# Exploring a minibinder's interface with a bacterial HAD-IA family hydrolase

The binder covers a mixed surface on its target, a bacterial HAD-IA family hydrolase. Helices present tryptophan, phenylalanine and isoleucine side chains, while neighbouring loops offer serines and charged groups.

Target sequence: MIKAVFIDFYGTVVHEDGEVIKQVSQEIYSTGKVTDKSEIGTYWWNEFQKAFNSAYEDSFETQRKLEYESLKKTIEYFNSTANAKELSDLMFAHWIKPPIFEESKQFFEMCPVPIYVVSNIDRDDVLKAIEYHGLKPNGIFTSEDAKSYKPRKELFQFALNSTGLSAEQVVHIGDSLSSDIKGASAVGINAIWINRSKREIPNGVTAVENLLEVYNTDYFN

The starting binder, a three-helix protein of 67 residues: GLTRFFVDMVLELLERGERVAADGDATPEERRQMGSKVRKALAAAEASGYFVDAELERLRRVYEALQ

This is the structural model for those sequences.
Amino acid sequence: MIKAVFIDFYGTVVHEDGEVIKQVSQEIYSTGKVTDKSEIGTYWWNEFQKAFNSAYEDSFETQRKLEYESLKKTIEYFNSTANAKELSDLMFAHWIKPPIFEESKQFFEMCPVPIYVVSNIDRDDVLKAIEYHGLKPNGIFTSEDAKSYKPRKELFQFALNSTGLSAEQVVHIGDSLSSDIKGASAVGINAIWINRSKREIPNGVTAVENLLEVYNTDYFN
Amino acid sequence: GLTRFFVDMVLELLERGERVAADGDATPEERRQMGSKVRKALAAAEASGYFVDAELERLRRVYEALQ
């Protein structure tokens, strides 16, 4: 019997910042020296990914810093006149007041067990987003708290230790096959993939298309 | 986040590549340009671990079709 839900936040409960990232990339393109707009997103992601993959324990850096520094490098690389602070502030504004999926509030209201947010985000940002939507999780565990990002084990272990739950008593719900599904499974936590984009479902993955469908899984029946 | 944006960007490129590969009116230059983009995206996608095998296989097929 499942005793708690661990839940990702951005892309699962609230929308991701993809449209804002697209706007920021367009500004770099319009003010920079680049012939192929797709190069901007590719370069930016590569710079972000390198820093993100090394950001744990003594080398941990916050999500805001990783985002700002990778953006600043991207602006410089393409000789753009864009202002890194102004553009990163657009993304941070989304993080604290993200649009919410229409079923998310009902999911929180209906859940028969405690819900804990387990998210790759700075703590203050997700606290503001949770307050903005009036959500009432039973606890919040962030990458900043654990000094490590999903899919690494430390954030999941921090959440298990903090709640006193064993891995088999928990189901983790998230939209990322790597960070949420592979990450949770690697520490023995049951996982449900929120497949909002209707991508092909890998063998062995429990998937739903929205949060209310979670209640139709064997974990809740 | 940037990881989800990257995934979406590659999947959008995959769909465009499939359309160009199937387009009898696509010019040799359009096919060459798309093939170059798909090759780079395939390499990044394989290295990333964020894509399902079916998506990687579609990228490979599109790249081959554009050669």
């Amino acid at each position: 019997m499942i005793k708690a839900v661990f839940i990702d936040f951005y892309g699962t409960v609230v929308h991701e910042d993809g449209e804002v990232i697209k706007q920021v990339s367009q500004e770099i393109y319009s003010t920079g020296k680049v012939t192929d707009k797709s190069e901007i997103g590719t370069y930016w992601w590569n710079e972000f990914q390198k820093a993100f993959n090394s950001a744990y324990e003594d080398s941990f850096e916050t999500q805001r810093k990783l985002e700002y520094e990778s953006l600043k490098k991207t602006i410089e690389y393409f000789n753009s006149t864009a202002n890194a602070k102004e553009l990163s502030d657009l993304m941070f504004a989304h993080w604290i007041k993200p649009p919410i999926f229409e079923e998310s509030k009902q999911f929180f209201e209906m859940c028969p067990v405690p819900i804990y947010v387990v998210s790759n985000i700075d703590r203050d940002d997700v606290l503001k987003a949770i307050e903005y939507h009036g959500l009432k999780p039973n606890g919040i565990f962030t990458s900043e708290d654990a000094k490590s990002y999903k899919p690494r084990k430390e954030l999941f272990q921090f959440a298990l230790n903090s709640t006193g739950l064993s891995a088999e008593q928990v189901v983790h719900i998230g939209d990322s096959l790597s960070s949420d599904i592979k990450g949770a499974s690697a520490v023995g936590i049951n996982a449900i993939w929120i497949n909002r984009s209707k991508r092909e479902i890998p063998n062995g993955v429990t998937a739903v298309e929205n949060l209310l469908e979670v209640y139709n899984t064997d974990y809740f029946n | 986040g940037l990881t989800r944006f990257f995934v979406d960007m590659v999947l959008e490129l995959l769909e465009r590549g499939e359309r160009v590969a199937a387009d009898g009116d696509a010019t040799p230059e359009e096919r060459r340009q798309m093939g170059s983009k798909v090759r780079k995206a395939l390499a990044a996608a394989e290295a990333s671990g964020y894509f399902v095998d079916a998506e990687l296989e579609r990228l490979r097929r599109v790249y081959e079709a554009l050669q």

All structures and binding effects here are model predictions, and experiments might show something different. Each design makes one or more replacements in the parent sequence, meaning the best binder so far.

Design 1. Together, R4L and L11Y are predicted to make the binder bind worse. In the binder's first helix, Arg4 forms a salt bridge with target Asp175 and a hydrogen bond with Ser197. Leucine can make neither and keeps only the contact with target Glu16. Binder Leu11 rests against target Arg199, which the larger tyrosine only grazes. Either replacement could be responsible, and neither is kept.

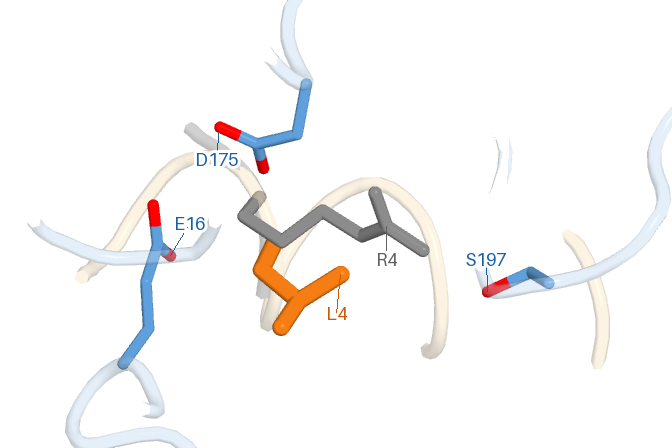
R4L near target Glu16, Asp175 and Ser197, with the old side chain gray, the new one orange and target residues blue. Throughout, dashed lines are the polar contacts of just the one model drawn; the text goes by what most predictions agree on, which may be fewer bonds.

Design 2. Against the parent sequence, the variant with R4E and E55P loses heavily on predicted affinity. Binder Glu4 puts a negative charge beside target Glu16 and Asp175. In the third helix, proline removes the salt bridge from binder Glu55 to target Arg199, which also loses its backbone hydrogen bond with binder Tyr50. Repulsion and lost pairing probably both contribute, and the parent stays.

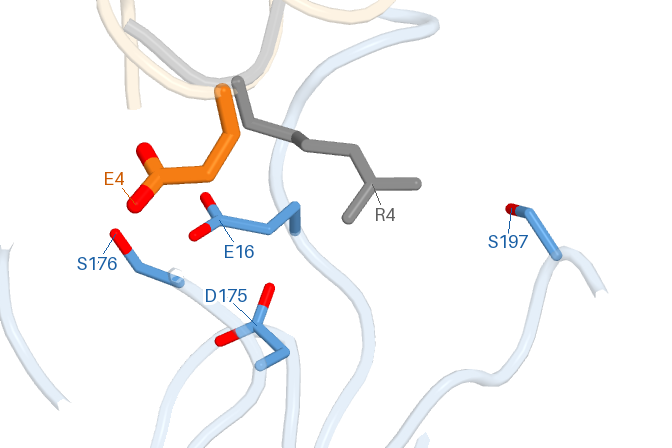
R4E with target Glu16, Asp175, Ser176 and Ser197.

Design 3. E55D is predicted to weaken binding. Aspartate still pairs with target Arg199, but binder Arg4 loses its hydrogen bond to target Ser197. The side chain is one carbon shorter, so holding the salt bridge may require a shift that is felt elsewhere. Charge alone seems insufficient, and the binder keeps Glu55.

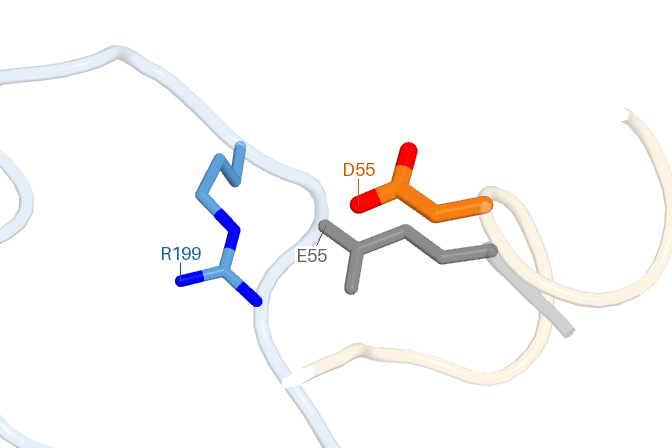
E55D beside target Arg199.

Design 4. What E64R does in the model is leave binding about as it was. Neither side chain at this third-helix position makes a lasting contact with the target, which may be why even a charge reversal is tolerated. The parent sequence is unchanged.

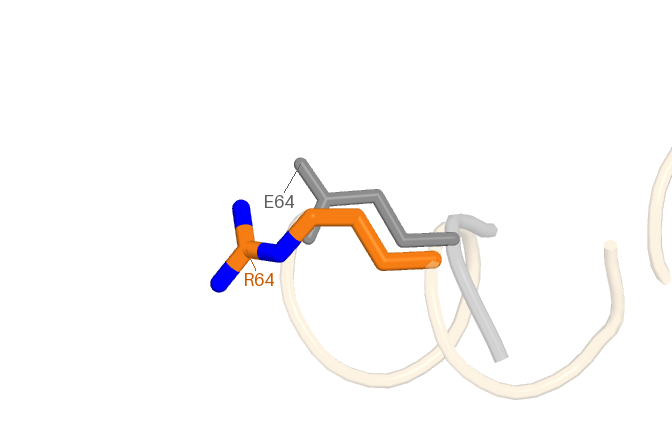
E64R, with no target residue near enough to draw.

Design 5. Under E55Q, computed affinity goes down. Glutamine has about the length of glutamate but no charge, and it merely brushes target Leu177. Target Arg199 pairs with binder Asp8 instead and loses its backbone hydrogen bond with binder Tyr50, while binder Val52 moves from target Pro202 to Leu177. Read alongside E55D, this suggests that position 55 needs both reach and negative charge. Glutamate stays.

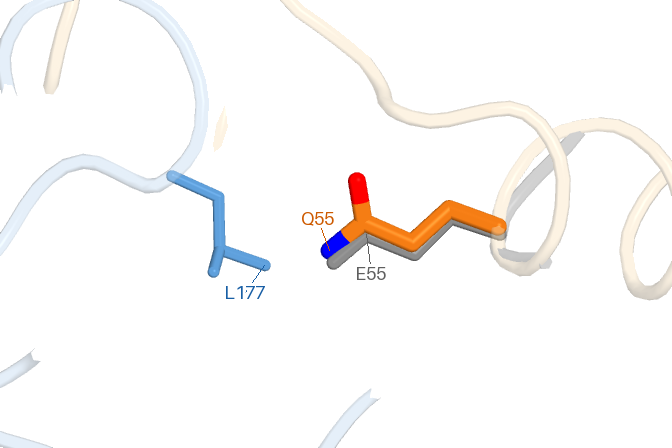
E55Q near target Leu177, with the old binder overlaid on the new pose.

Design 6. For predicted binding, E12R is neutral. Glu12, in the binder's first helix, only skims target Lys22, and arginine finds no stable partner. Binder Phe5 gains a contact with target Gly18 without evident benefit. Opposite charges that hardly meet apparently contribute little, and the replacement is not adopted.

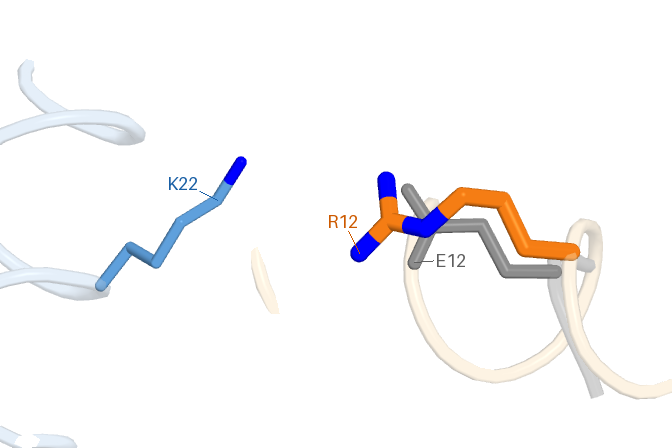
E12R near target Lys22.

Design 7. Combining R4E and E55R makes the binder bind worse in the model. Binder Glu4 now forms a salt bridge with target Arg199 but sits close to the acidic Glu16 and Asp175. Binder Arg55 has no lasting contact, and the backbone hydrogen bond between binder Tyr50 and target Arg199 disappears. The new charge pair apparently cannot offset these changes, so the parent stands.

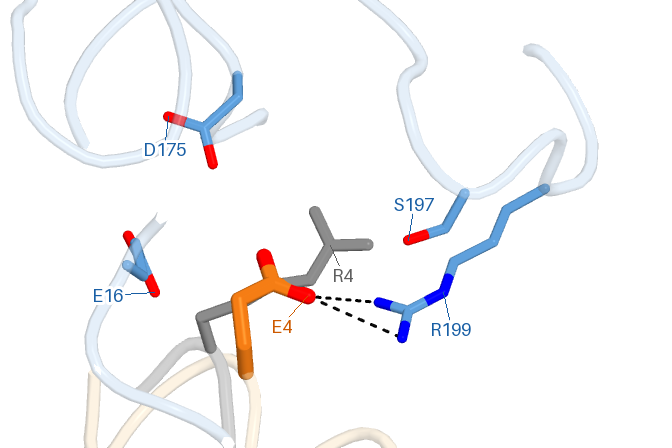
R4E among target Glu16, Asp175, Ser197 and Arg199.

Design 8. Against the parent sequence, the variant with G1M and L2M wins on predicted affinity. At the binder's N-terminus, Gly1 offers only backbone hydrogen bonds to target Glu16 and Asp17. Met1 lies against both, reaches target Tyr10 and Trp95, and makes a backbone hydrogen bond to Gln63. Binder Met2 keeps leucine's contacts with target Ile21, Trp44, Phe48 and Glu67 and adds Trp45. It also takes over glycine's backbone bonds, while binder Thr3 and Arg4 gain their own to target Glu16. Flexible, nonpolar methionine plausibly suits this aromatic patch, though the design does not separate the replacements. Both enter the parent sequence.

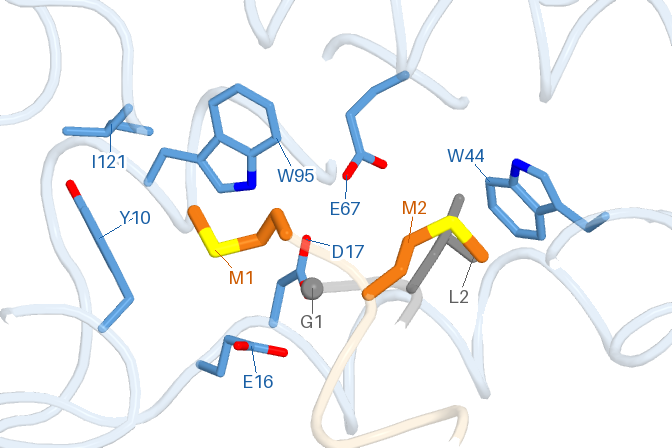
G1M and L2M with target Tyr10, Glu16, Asp17, Trp44, Glu67, Trp95 and Ile121.

Design 9. V62A is predicted to leave binding essentially unchanged. This third-helix position does not steadily engage the target with either side chain. Elsewhere, binder Arg16 gains a salt bridge to target Asp36, while the links from binder Met2 to target Glu16 and binder Arg4 to target Asp175 lapse. These shifts may cancel or simply matter little. Valine is retained.

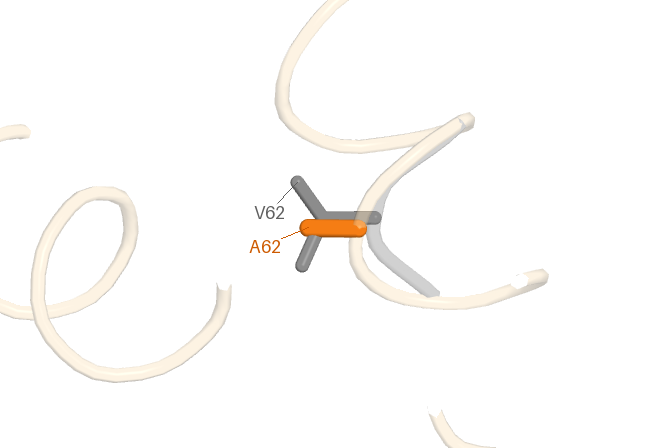
V62A, with no target residue close enough to show.

Design 10. What Y50E does is boost modelled binding. In the loop before the binder's third helix, Tyr50 touches target Trp45 and Ser178. Glutamate gives up the tryptophan but hydrogen-bonds to target Ser176 and the backbone of Leu177, while keeping the backbone bond to Arg199. A carboxylate readily accepts hydrogen bonds from hydroxyls and backbone amides, which probably makes it the better match here. Glu50 joins the parent sequence.

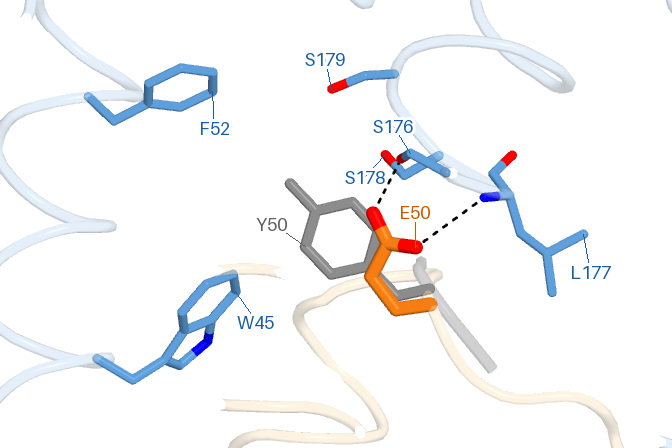
Y50E with target Trp45, Phe52 and Ser176 through Ser179.

Design 11. Under R4A, predicted affinity holds steady. Alanine loses the salt bridge to target Asp175 but preserves the contact and backbone hydrogen bond with Glu16. It also removes a positive charge near target Arg199, perhaps compensating for the loss. This cautions against blaming the earlier paired replacements on the missing Asp175 bridge alone. The parent keeps Arg4.

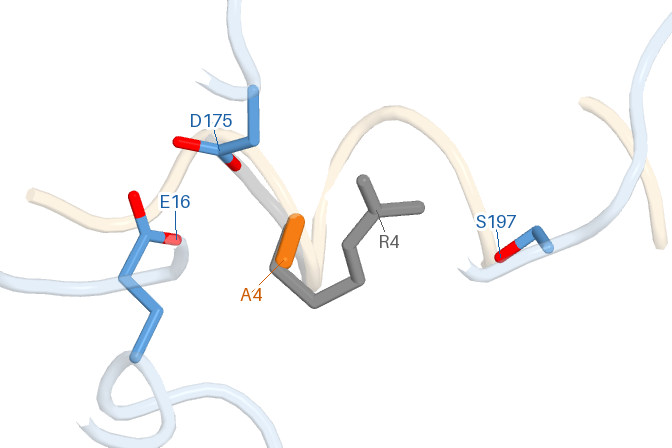
R4A near target Glu16, Asp175 and Ser197.

Design 12. For computed binding, F5L is detrimental. Phe5, in the binder's first helix, spans target Ile21, Lys22 and Gly41, whereas leucine does not reach Gly41. Binder Met2 also loses its backbone bond to target Asp17, and binder Met9 its contact with target Thr42. Glycine leaves room on a helix surface that a broad ring probably fills better. Phenylalanine stays.

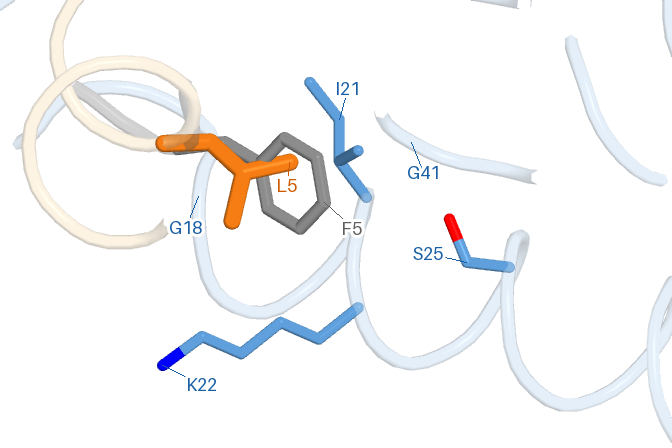
F5L with target Gly18, Ile21, Lys22, Ser25 and Gly41.

Design 13. Together, F5H and E50R are expected to make the binder bind far worse. The smaller, more polar histidine misses target Gly41, as leucine does. Binder Arg50 still hydrogen-bonds to target Ser176 but loses the bond to the Leu177 backbone, consistent with trading an acceptor for a donor. A new salt bridge from binder Glu12 to target Lys22 does not rescue the design. Each replacement's share is unknown, and both are dropped.

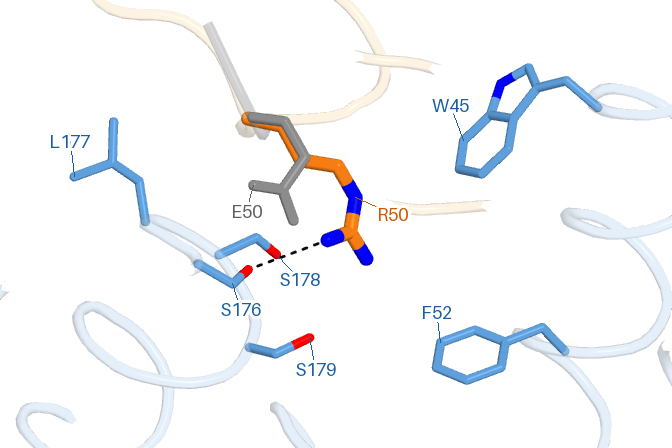
E50R with target Trp45, Phe52 and Ser176 through Ser179.

Design 14. Against the parent sequence, K37Y wins on computed affinity. Lys37, in the binder's second helix, forms a salt bridge with target Asp36. Tyrosine gives up that pairing but lies against both Asp36 and Glu39. Binder Leu13 also meets target Ser38, while binder Met9 leaves target Thr42. Broader surface contact may be worth more here than a charge pair that must compete with water. Tyr37 is carried forward.

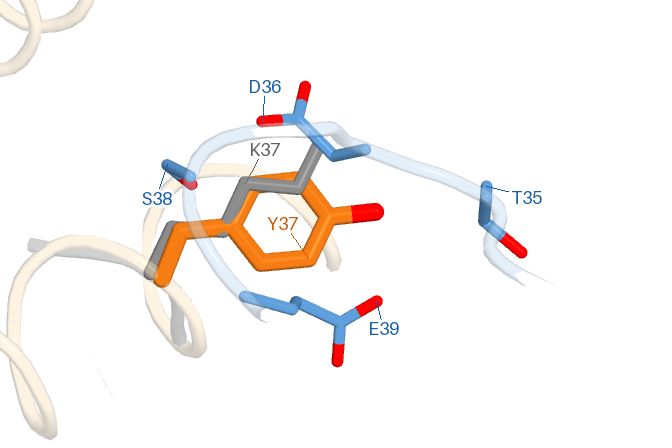
K37Y with target Thr35, Asp36, Ser38 and Glu39.

Design 15. M1G is predicted to leave binding about the same. Glycine gives up methionine's side-chain contacts, including target Tyr10 and Trp95, but restores its own backbone bonds to Glu16 and Asp17. The bonds from binder Met2 to target Asp17 and binder Thr3 to target Glu16 lapse. This reversal hints that L2M supplies much of the gain in design 8, although the surrounding sequence now differs. Met1 remains.

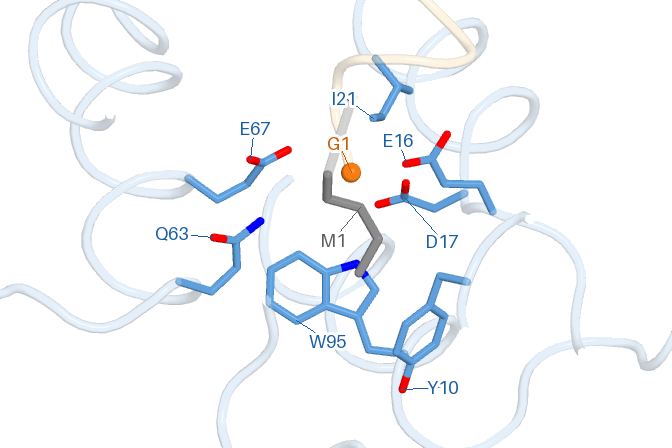
M1G with target Tyr10, Glu16, Asp17, Ile21, Gln63, Glu67 and Trp95.

The best binder overall is design 14, which carries G1M, L2M, K37Y and Y50E. Its interface is modelled with confidence, and it is predicted to bind far better than the starting sequence.

Final sequence: MMTRFFVDMVLELLERGERVAADGDATPEERRQMGSYVRKALAAAEASGEFVDAELERLRRVYEALQ

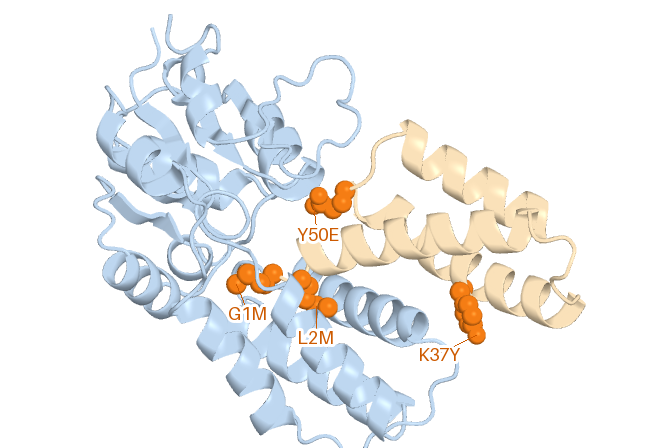
The final complex, with the target pale blue, the binder pale orange and side chains that differ from the start as orange spheres.

Against the target's helices, the predictions favor nonpolar and aromatic binder side chains: methionine at position 2 beside target Trp44, Trp45 and Phe48, phenylalanine at 5 reaching target Gly41, and tyrosine at 37 across target Asp36 and Glu39. On the polar side, they favor glutamate at binder position 50, bonding to target Ser176 and the Leu177 backbone, and at 55, pairing with target Arg199.

The predictions disfavor smaller side chains at binder position 5 and shortening or neutralizing Glu55. Glutamate at 4, arginine at 50, and proline or arginine at 55 also look risky, as does leucine at 4 with tyrosine at 11, although all appear only in paired replacements. Glycine at 1, alanine at 4 and the replacements tried at 12, 62 and 64 make little predicted difference.